An isoleucine on one of the target's strands lies at the heart of this site, with more greasy side chains beside it, a helix on one flank and an acidic loop on another. The target is a bacterial HicB family antitoxin from a type II toxin-antitoxin system, or possibly one domain of it, and the binder is a nanobody. The structures here are modeled, so every effect on binding is a prediction and not a measurement.

Target: MKFVITLERDEDGIWIAECPSIPGCISQGATKDEAVASIHEAILGCLEVRAEQGMPLTVETRLVEVAVA

Starting nanobody: QVQLQESGGGLVQPGGSLRLSCAASGTINRLGLMGWYRQAPGKERELVASILISGGATYAESVEGRFTISRDNVKNTLYLQMNSLKPEDTAMYYCRDFHWRSWGQGTQVTVSS

The predicted pose of the binder on its target:
Amino acid sequence: MKFVITLERDEDGIWIAECPSIPGCISQGATKDEAVASIHEAILGCLEVRAEQGMPLTVETRLVEVAVA
Amino acid sequence: QVQLQESGGGLVQPGGSLRLSCAASGTINRLGLMGWYRQAPGKERELVASILISGGATYAESVEGRFTISRDNVKNTLYLQMNSLKPEDTAMYYCRDFHWRSWGQGTQVTVSS
């Protein structure tokens, strides 16, 4: 399965990776590559917990077109 | 939102041990990545350790081998076992939840002879 992830550097200079389709799915790293490597494990762990609790594995995501200046 | 409360800080001698706890309450069904930070007077706060919901942990170089982060996903409690404490570990220690971006109020750890 493929997941979209977001990457952001926080105010402390730590790279934060999130998987928007899986609530609470977050990893961190000192570098962008480390945060990306860690999100793999975060995704698997979150999916396992959600399955164990009988929850939907993911939430719905959509693309929205917006005209911007 | 989630509320975080740290405990277990105190005064210890160099070489001693402490175990910090952080109890989470509120909207806990989205707790994923959690961590411990510390801030000494006059210094920037730093990430000491973080732990994924799976149990995968990452440590700052300065504490690796001496500190162990763990979590209890049933009790929604985060722990930091601190061994071989040094004076440079003296700081206010904060629990953090990365999803809600929540902080606890902190617990003081003081290591002095």

Numbering runs sequentially along each chain, with no antibody scheme. Each step makes one swap in the nanobody and compares it with the reference, the best design so far, which stays in place unless a replacement is stated.

## Step 1: L33->I

Problem: The binder's L33, in CDR1, rests on target strand residues I26, S27 and Q28. What does L33->I do?

Solution: The variant is expected to be a much weaker binder. No reliable pose emerges, perhaps because branching next to the backbone fits this strand badly.

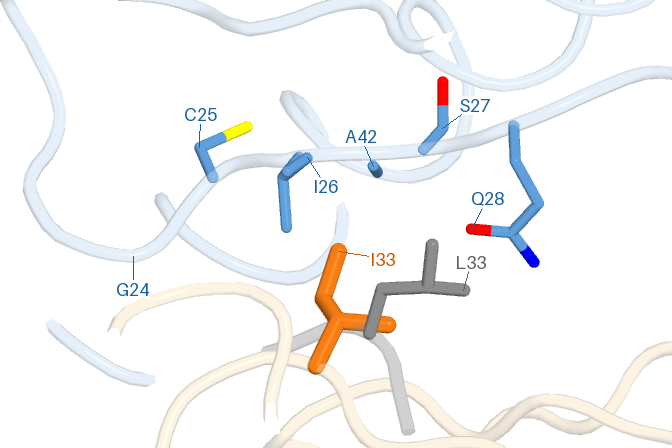
L33->I near target I26, S27 and Q28, with the old side chain gray, the new one orange and target residues blue. Here and below, any dashes link polar atoms that lie close in one sampled model; some don't hold up in repeat predictions, and the text doesn't count them.

## Step 2: H99->S

Problem: The binder's H99, in CDR3, lies against target I26. How does H99->S fare?

Solution: It is far inferior by the score. Its placement is uncertain, and serine may be too small to replace the ring.

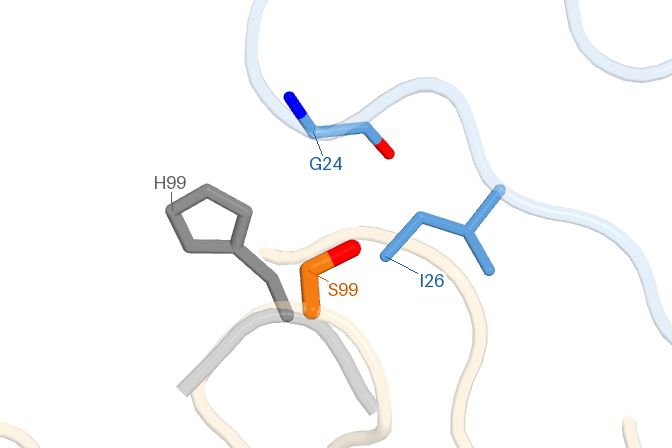
H99->S overlaid on the reference pose, near target G24 and I26.

## Step 3: R101->F

Problem: The binder's R101, in CDR3, has no lasting target contact. Does R101->F matter?

Solution: The swap is predicted to be very harmful, and the complex is no longer modeled with confidence. The contacts do not explain this, though losing a positive charge near an acidic surface might.

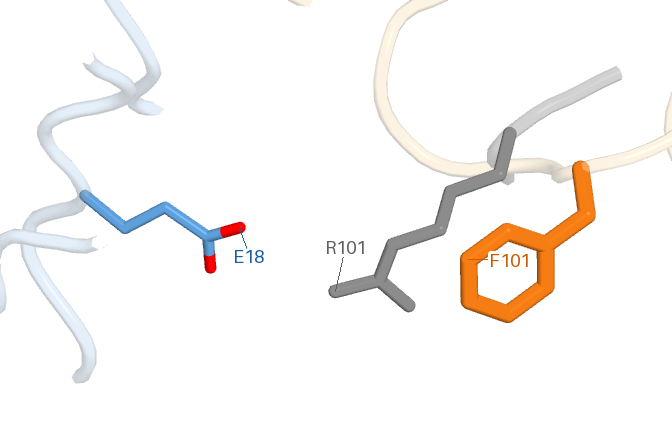
R101->F overlaid on the reference pose, near target E18.

## Step 4: F98->L

Problem: The binder's F98, in CDR3, covers target I16 and I26. What follows from F98->L?

Solution: The result is a far poorer predicted binder, without a dependable pose. Leucine probably covers the isoleucines less well than a broad ring.

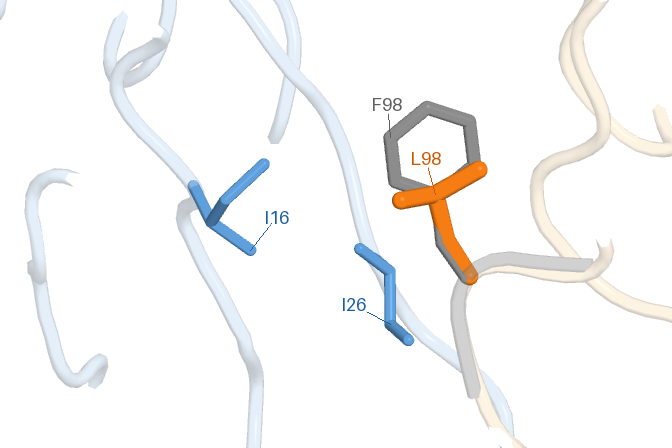
F98->L overlaid on the reference pose, near target I16 and I26.

## Step 5: R30->I

Problem: The binder's R30, in CDR1, leans on target loop residue P23. What does R30->I bring?

Solution: This design is expected to be a stronger binder and becomes the reference. I30 meets target V49, R50 and M55, while binder H99 gains contact with target G24. Isoleucine likely suits this greasy patch, where arginine would bring a like charge toward R50.

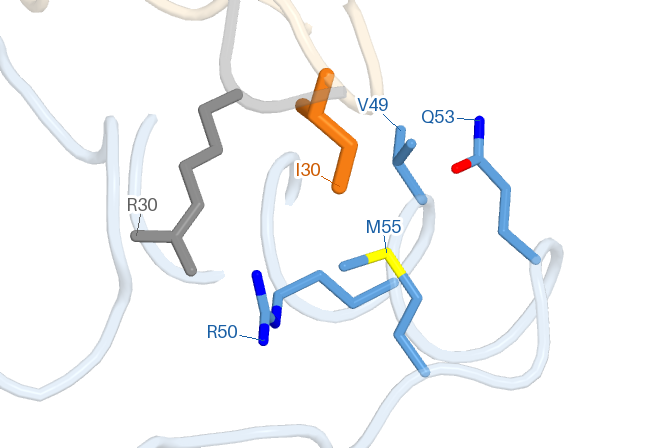
R30->I near target V49, R50 and M55, with the earlier binder overlaid on the variant's pose.

## Step 6: L33->Y

Problem: The binder's L33 still sits on target I26, S27 and Q28. How does L33->Y compare?

Solution: It is predicted to be very harmful and yields no trustworthy pose. With both an isomer and a larger ring faring badly, the space seems to favor leucine's particular shape.

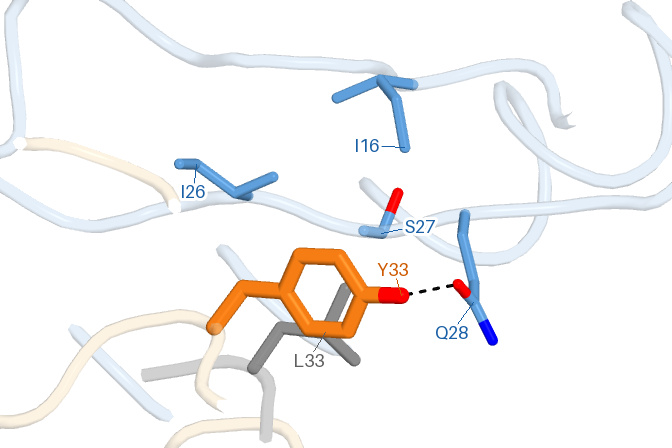
L33->Y near target I16, I26, S27 and Q28.

## Step 7: I53->M

Problem: The binder's I53, in CDR2, nestles against target helix residues G45, C46 and V49. What happens with I53->M?

Solution: The variant is inferior by the score. M53 keeps C46 and V49 but leaves G45, and packing lapses between binder I30 and target V49, and between binder S54 and target E41. A flexible, unbranched chain may seat the loop less firmly.

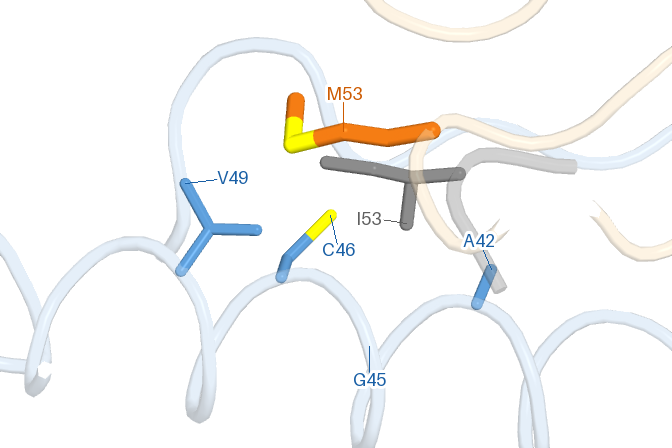
I53->M near target A42, G45, C46 and V49.

## Step 8: H99->Y

Problem: The binder's H99 now touches target loop residue G24. What is the effect of H99->Y?

Solution: A better predicted binder results, and it takes over as the reference. Y99 touches the same glycine, so no new partner explains the gain. A larger ring may cover the exposed backbone more fully.

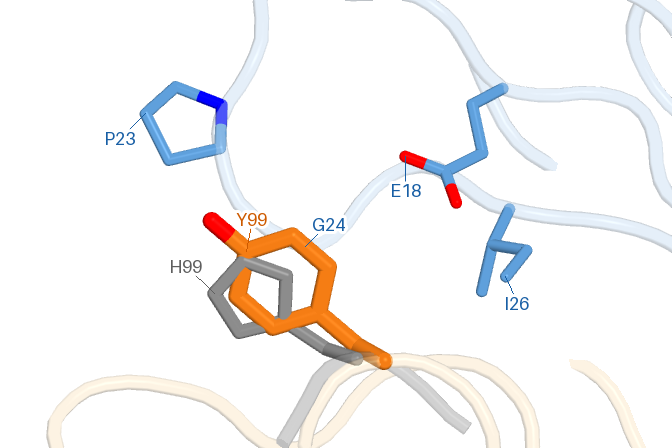
H99->Y near target E18, P23, G24 and I26.

## Step 9: F98->L

Problem: The binder's F98 still spans target I16 and I26. How does F98->L fare alongside I30 and Y99?

Solution: Again it is expected to be a much weaker binder. L98 holds only I26. Binder Y37 loses its packing on target I14, as do binder L47 and S50 on target Q28, suggesting that phenylalanine helps seat the neighboring framework too.

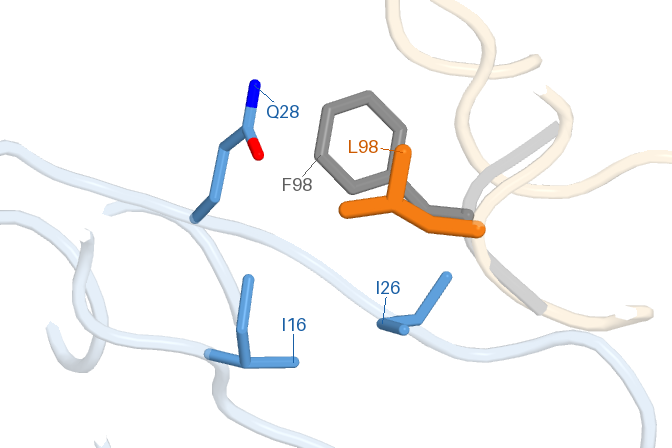
F98->L near target I16, I26 and Q28.

## Step 10: R101->L

Problem: In this reference, the binder's R101 forms a salt bridge with target E18. What does R101->L change?

Solution: The variant is a much poorer predicted binder. L101 finds no stable partner. As with phenylalanine here, the likely cost is the missing positive charge.

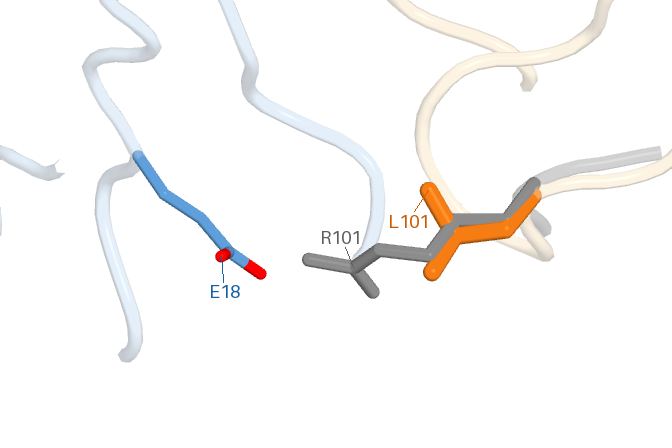
R101->L near target E18.

## Step 11: I53->L

Problem: The binder's I53 remains against target G45, C46 and V49. What comes of I53->L?

Solution: The swap is predicted to be harmless but no improvement, so isoleucine stays. L53 keeps C46 and V49, and binder I30 picks up target P23. Leucine leaves G45 just as methionine does, so a branched, greasy shape seems to matter more than that contact.

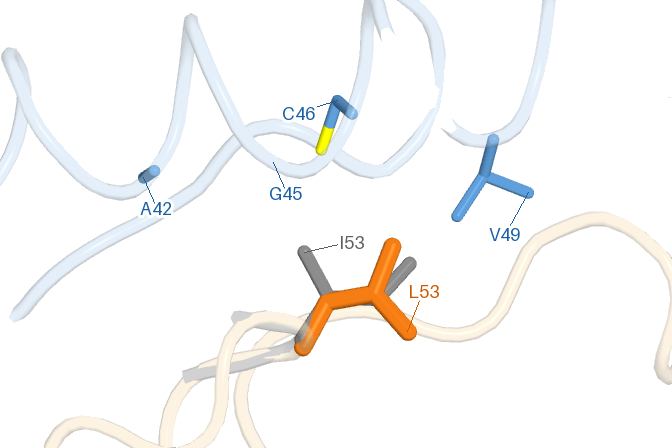
I53->L near target A42, G45, C46 and V49.

## Step 12: Y99->T

Problem: The binder's Y99 lies over target G24. How does Y99->T perform?

Solution: It is expected to be a weaker binder. T99 still reaches G24, but presumably covers less of the loop than a ring does.

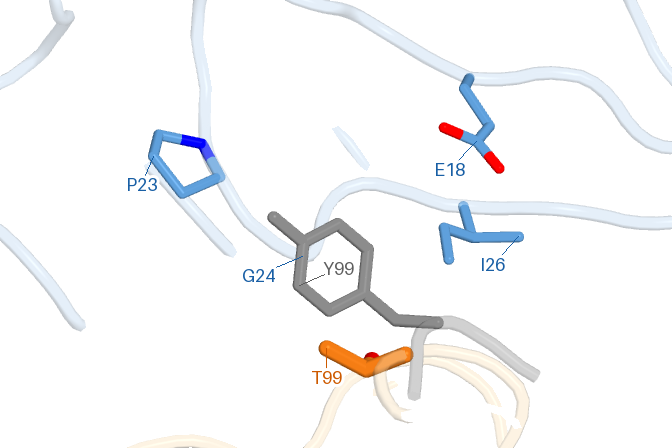
Y99->T near target E18, P23, G24 and I26.

## Step 13: I53->N

Problem: The binder's I53 faces the target helix at G45, C46 and V49. What does I53->N do there?

Solution: By the score, it is far inferior. N53 only grazes those residues, and binder S54 stops packing against target E41, although binder Y99 gains target I26. A polar amide is probably a poor match for this nonpolar face.

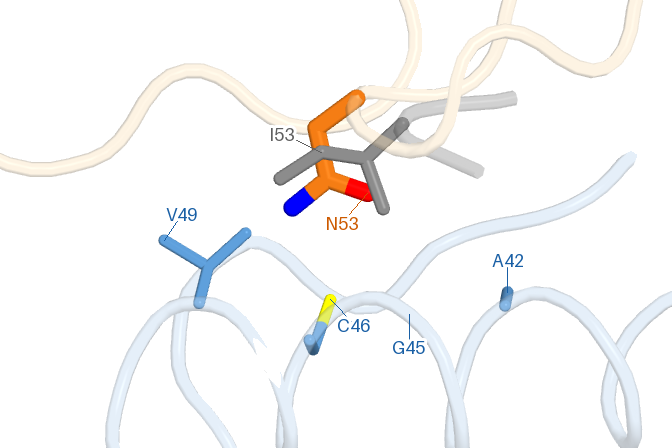
I53->N near target A42, G45, C46 and V49.

## Step 14: W100->T

Problem: The binder's W100, in CDR3, makes no consistent target contact. Does W100->T matter?

Solution: The swap is predicted to be helpful and is carried into the reference. T100 also stays clear of the target. Binder G32 gains a backbone-to-backbone hydrogen bond with target G24, while binder S50 loses its packing on target Q28. The benefit is probably indirect, with less bulk letting the loops settle.

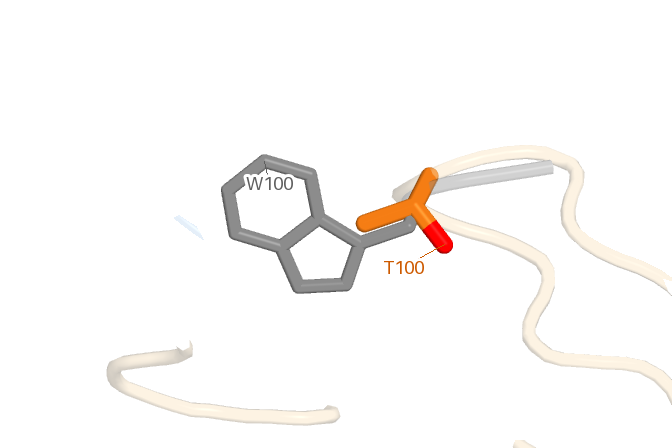
W100->T, with no target residue close enough to draw.

## Step 15: Y99->G

Problem: The binder's Y99 now rests on target P23 and G24. What follows from Y99->G?

Solution: This is a poorer predicted binder. G99 merely brushes target I26, and the hydrogen bond from binder G32 to target G24 disappears. The ring may both cover the target loop and steady that bond.

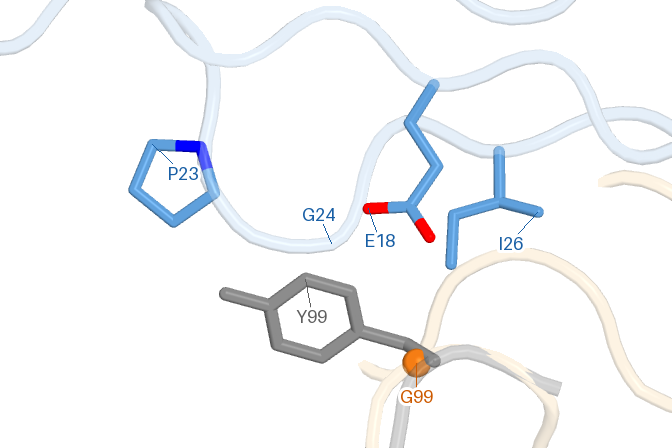
Y99->G near target E18, P23, G24 and I26.

## Step 16: L31->M

Problem: The binder's L31, in CDR1, hardly reaches target G24. What is the effect of L31->M?

Solution: The two designs are about level by the score, and leucine stays. M31 is just as marginal, which likely explains the indifference.

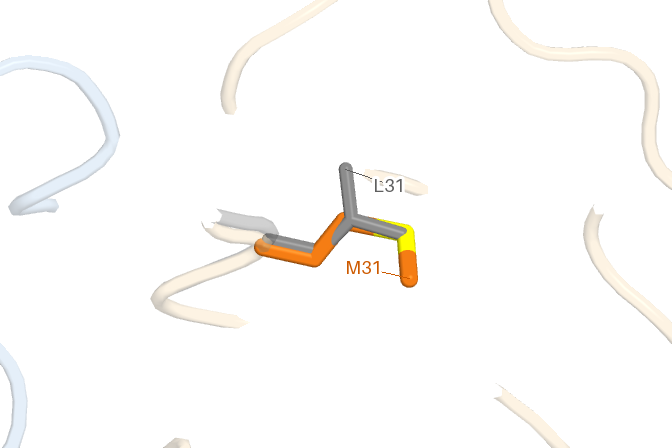
L31->M, with no target residue close enough to draw.

## Step 17: F98->Q

Problem: The binder's F98 now contacts target I16, I26 and Q28. How does F98->Q compare?

Solution: It is predicted to be very harmful. Q98 keeps both isoleucines and hydrogen-bonds to target D10 and Q28. However, binder R45 stops packing on target D12, and binder L47 and S50 lose their packing and hydrogen bond, respectively, with target Q28. The new polar bonds apparently cannot replace the ring.

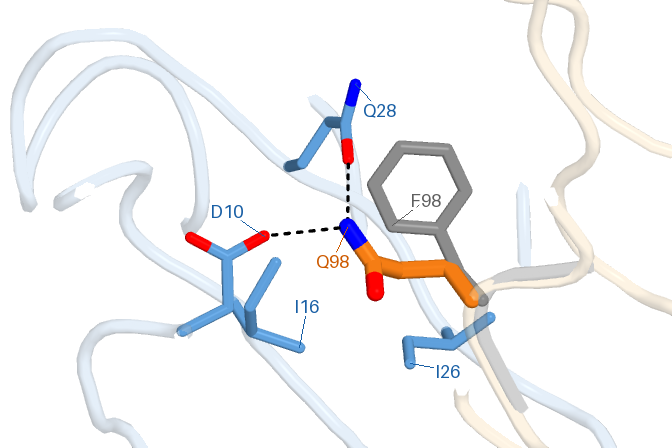
F98->Q near target D10, I16, I26 and Q28.

## What the target wants

The best design comes from step 14 and carries R30->I/H99->Y/W100->T. It is a far better predicted binder than the start, with a confidently modeled interface.

Final nanobody: QVQLQESGGGLVQPGGSLRLSCAASGTINILGLMGWYRQAPGKERELVASILISGGATYAESVEGRFTISRDNVKNTLYLQMNSLKPEDTAMYYCRDFYTRSWGQGTQVTVSS

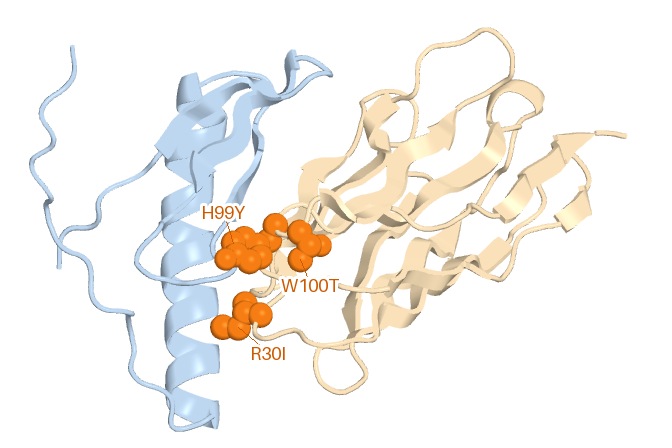
The final complex, with the target pale blue, the binder pale orange and side chains changed from the start as orange spheres.

On the target's strands, the predictions favor binder L33 over I26, S27 and Q28, and binder F98 over I16, I26 and Q28. Along the helix, they favor branched, greasy binder side chains: isoleucine at 30 against V49 and R50, and isoleucine or leucine at 53 against C46 and V49. They also favor tyrosine at 99 over the target's P23 and G24, threonine over tryptophan at 100, and arginine at 101, which pairs with target E8 in the final model.

Other contacts persist but are untested by swaps. Binder R45 pairs with target E11 and D12, binder Y37 and L47 cover target I14, and binder L52 meets target S27, E41 and A42. Binder S50 and T58 hydrogen-bond to target Q28, while binder S54 and the G56 backbone do so to target E41.

The predictions argue against reshaping binder positions 33 or 98, shrinking 99, placing methionine or a polar amide at 53, and trading the charge at 101 for a greasy side chain.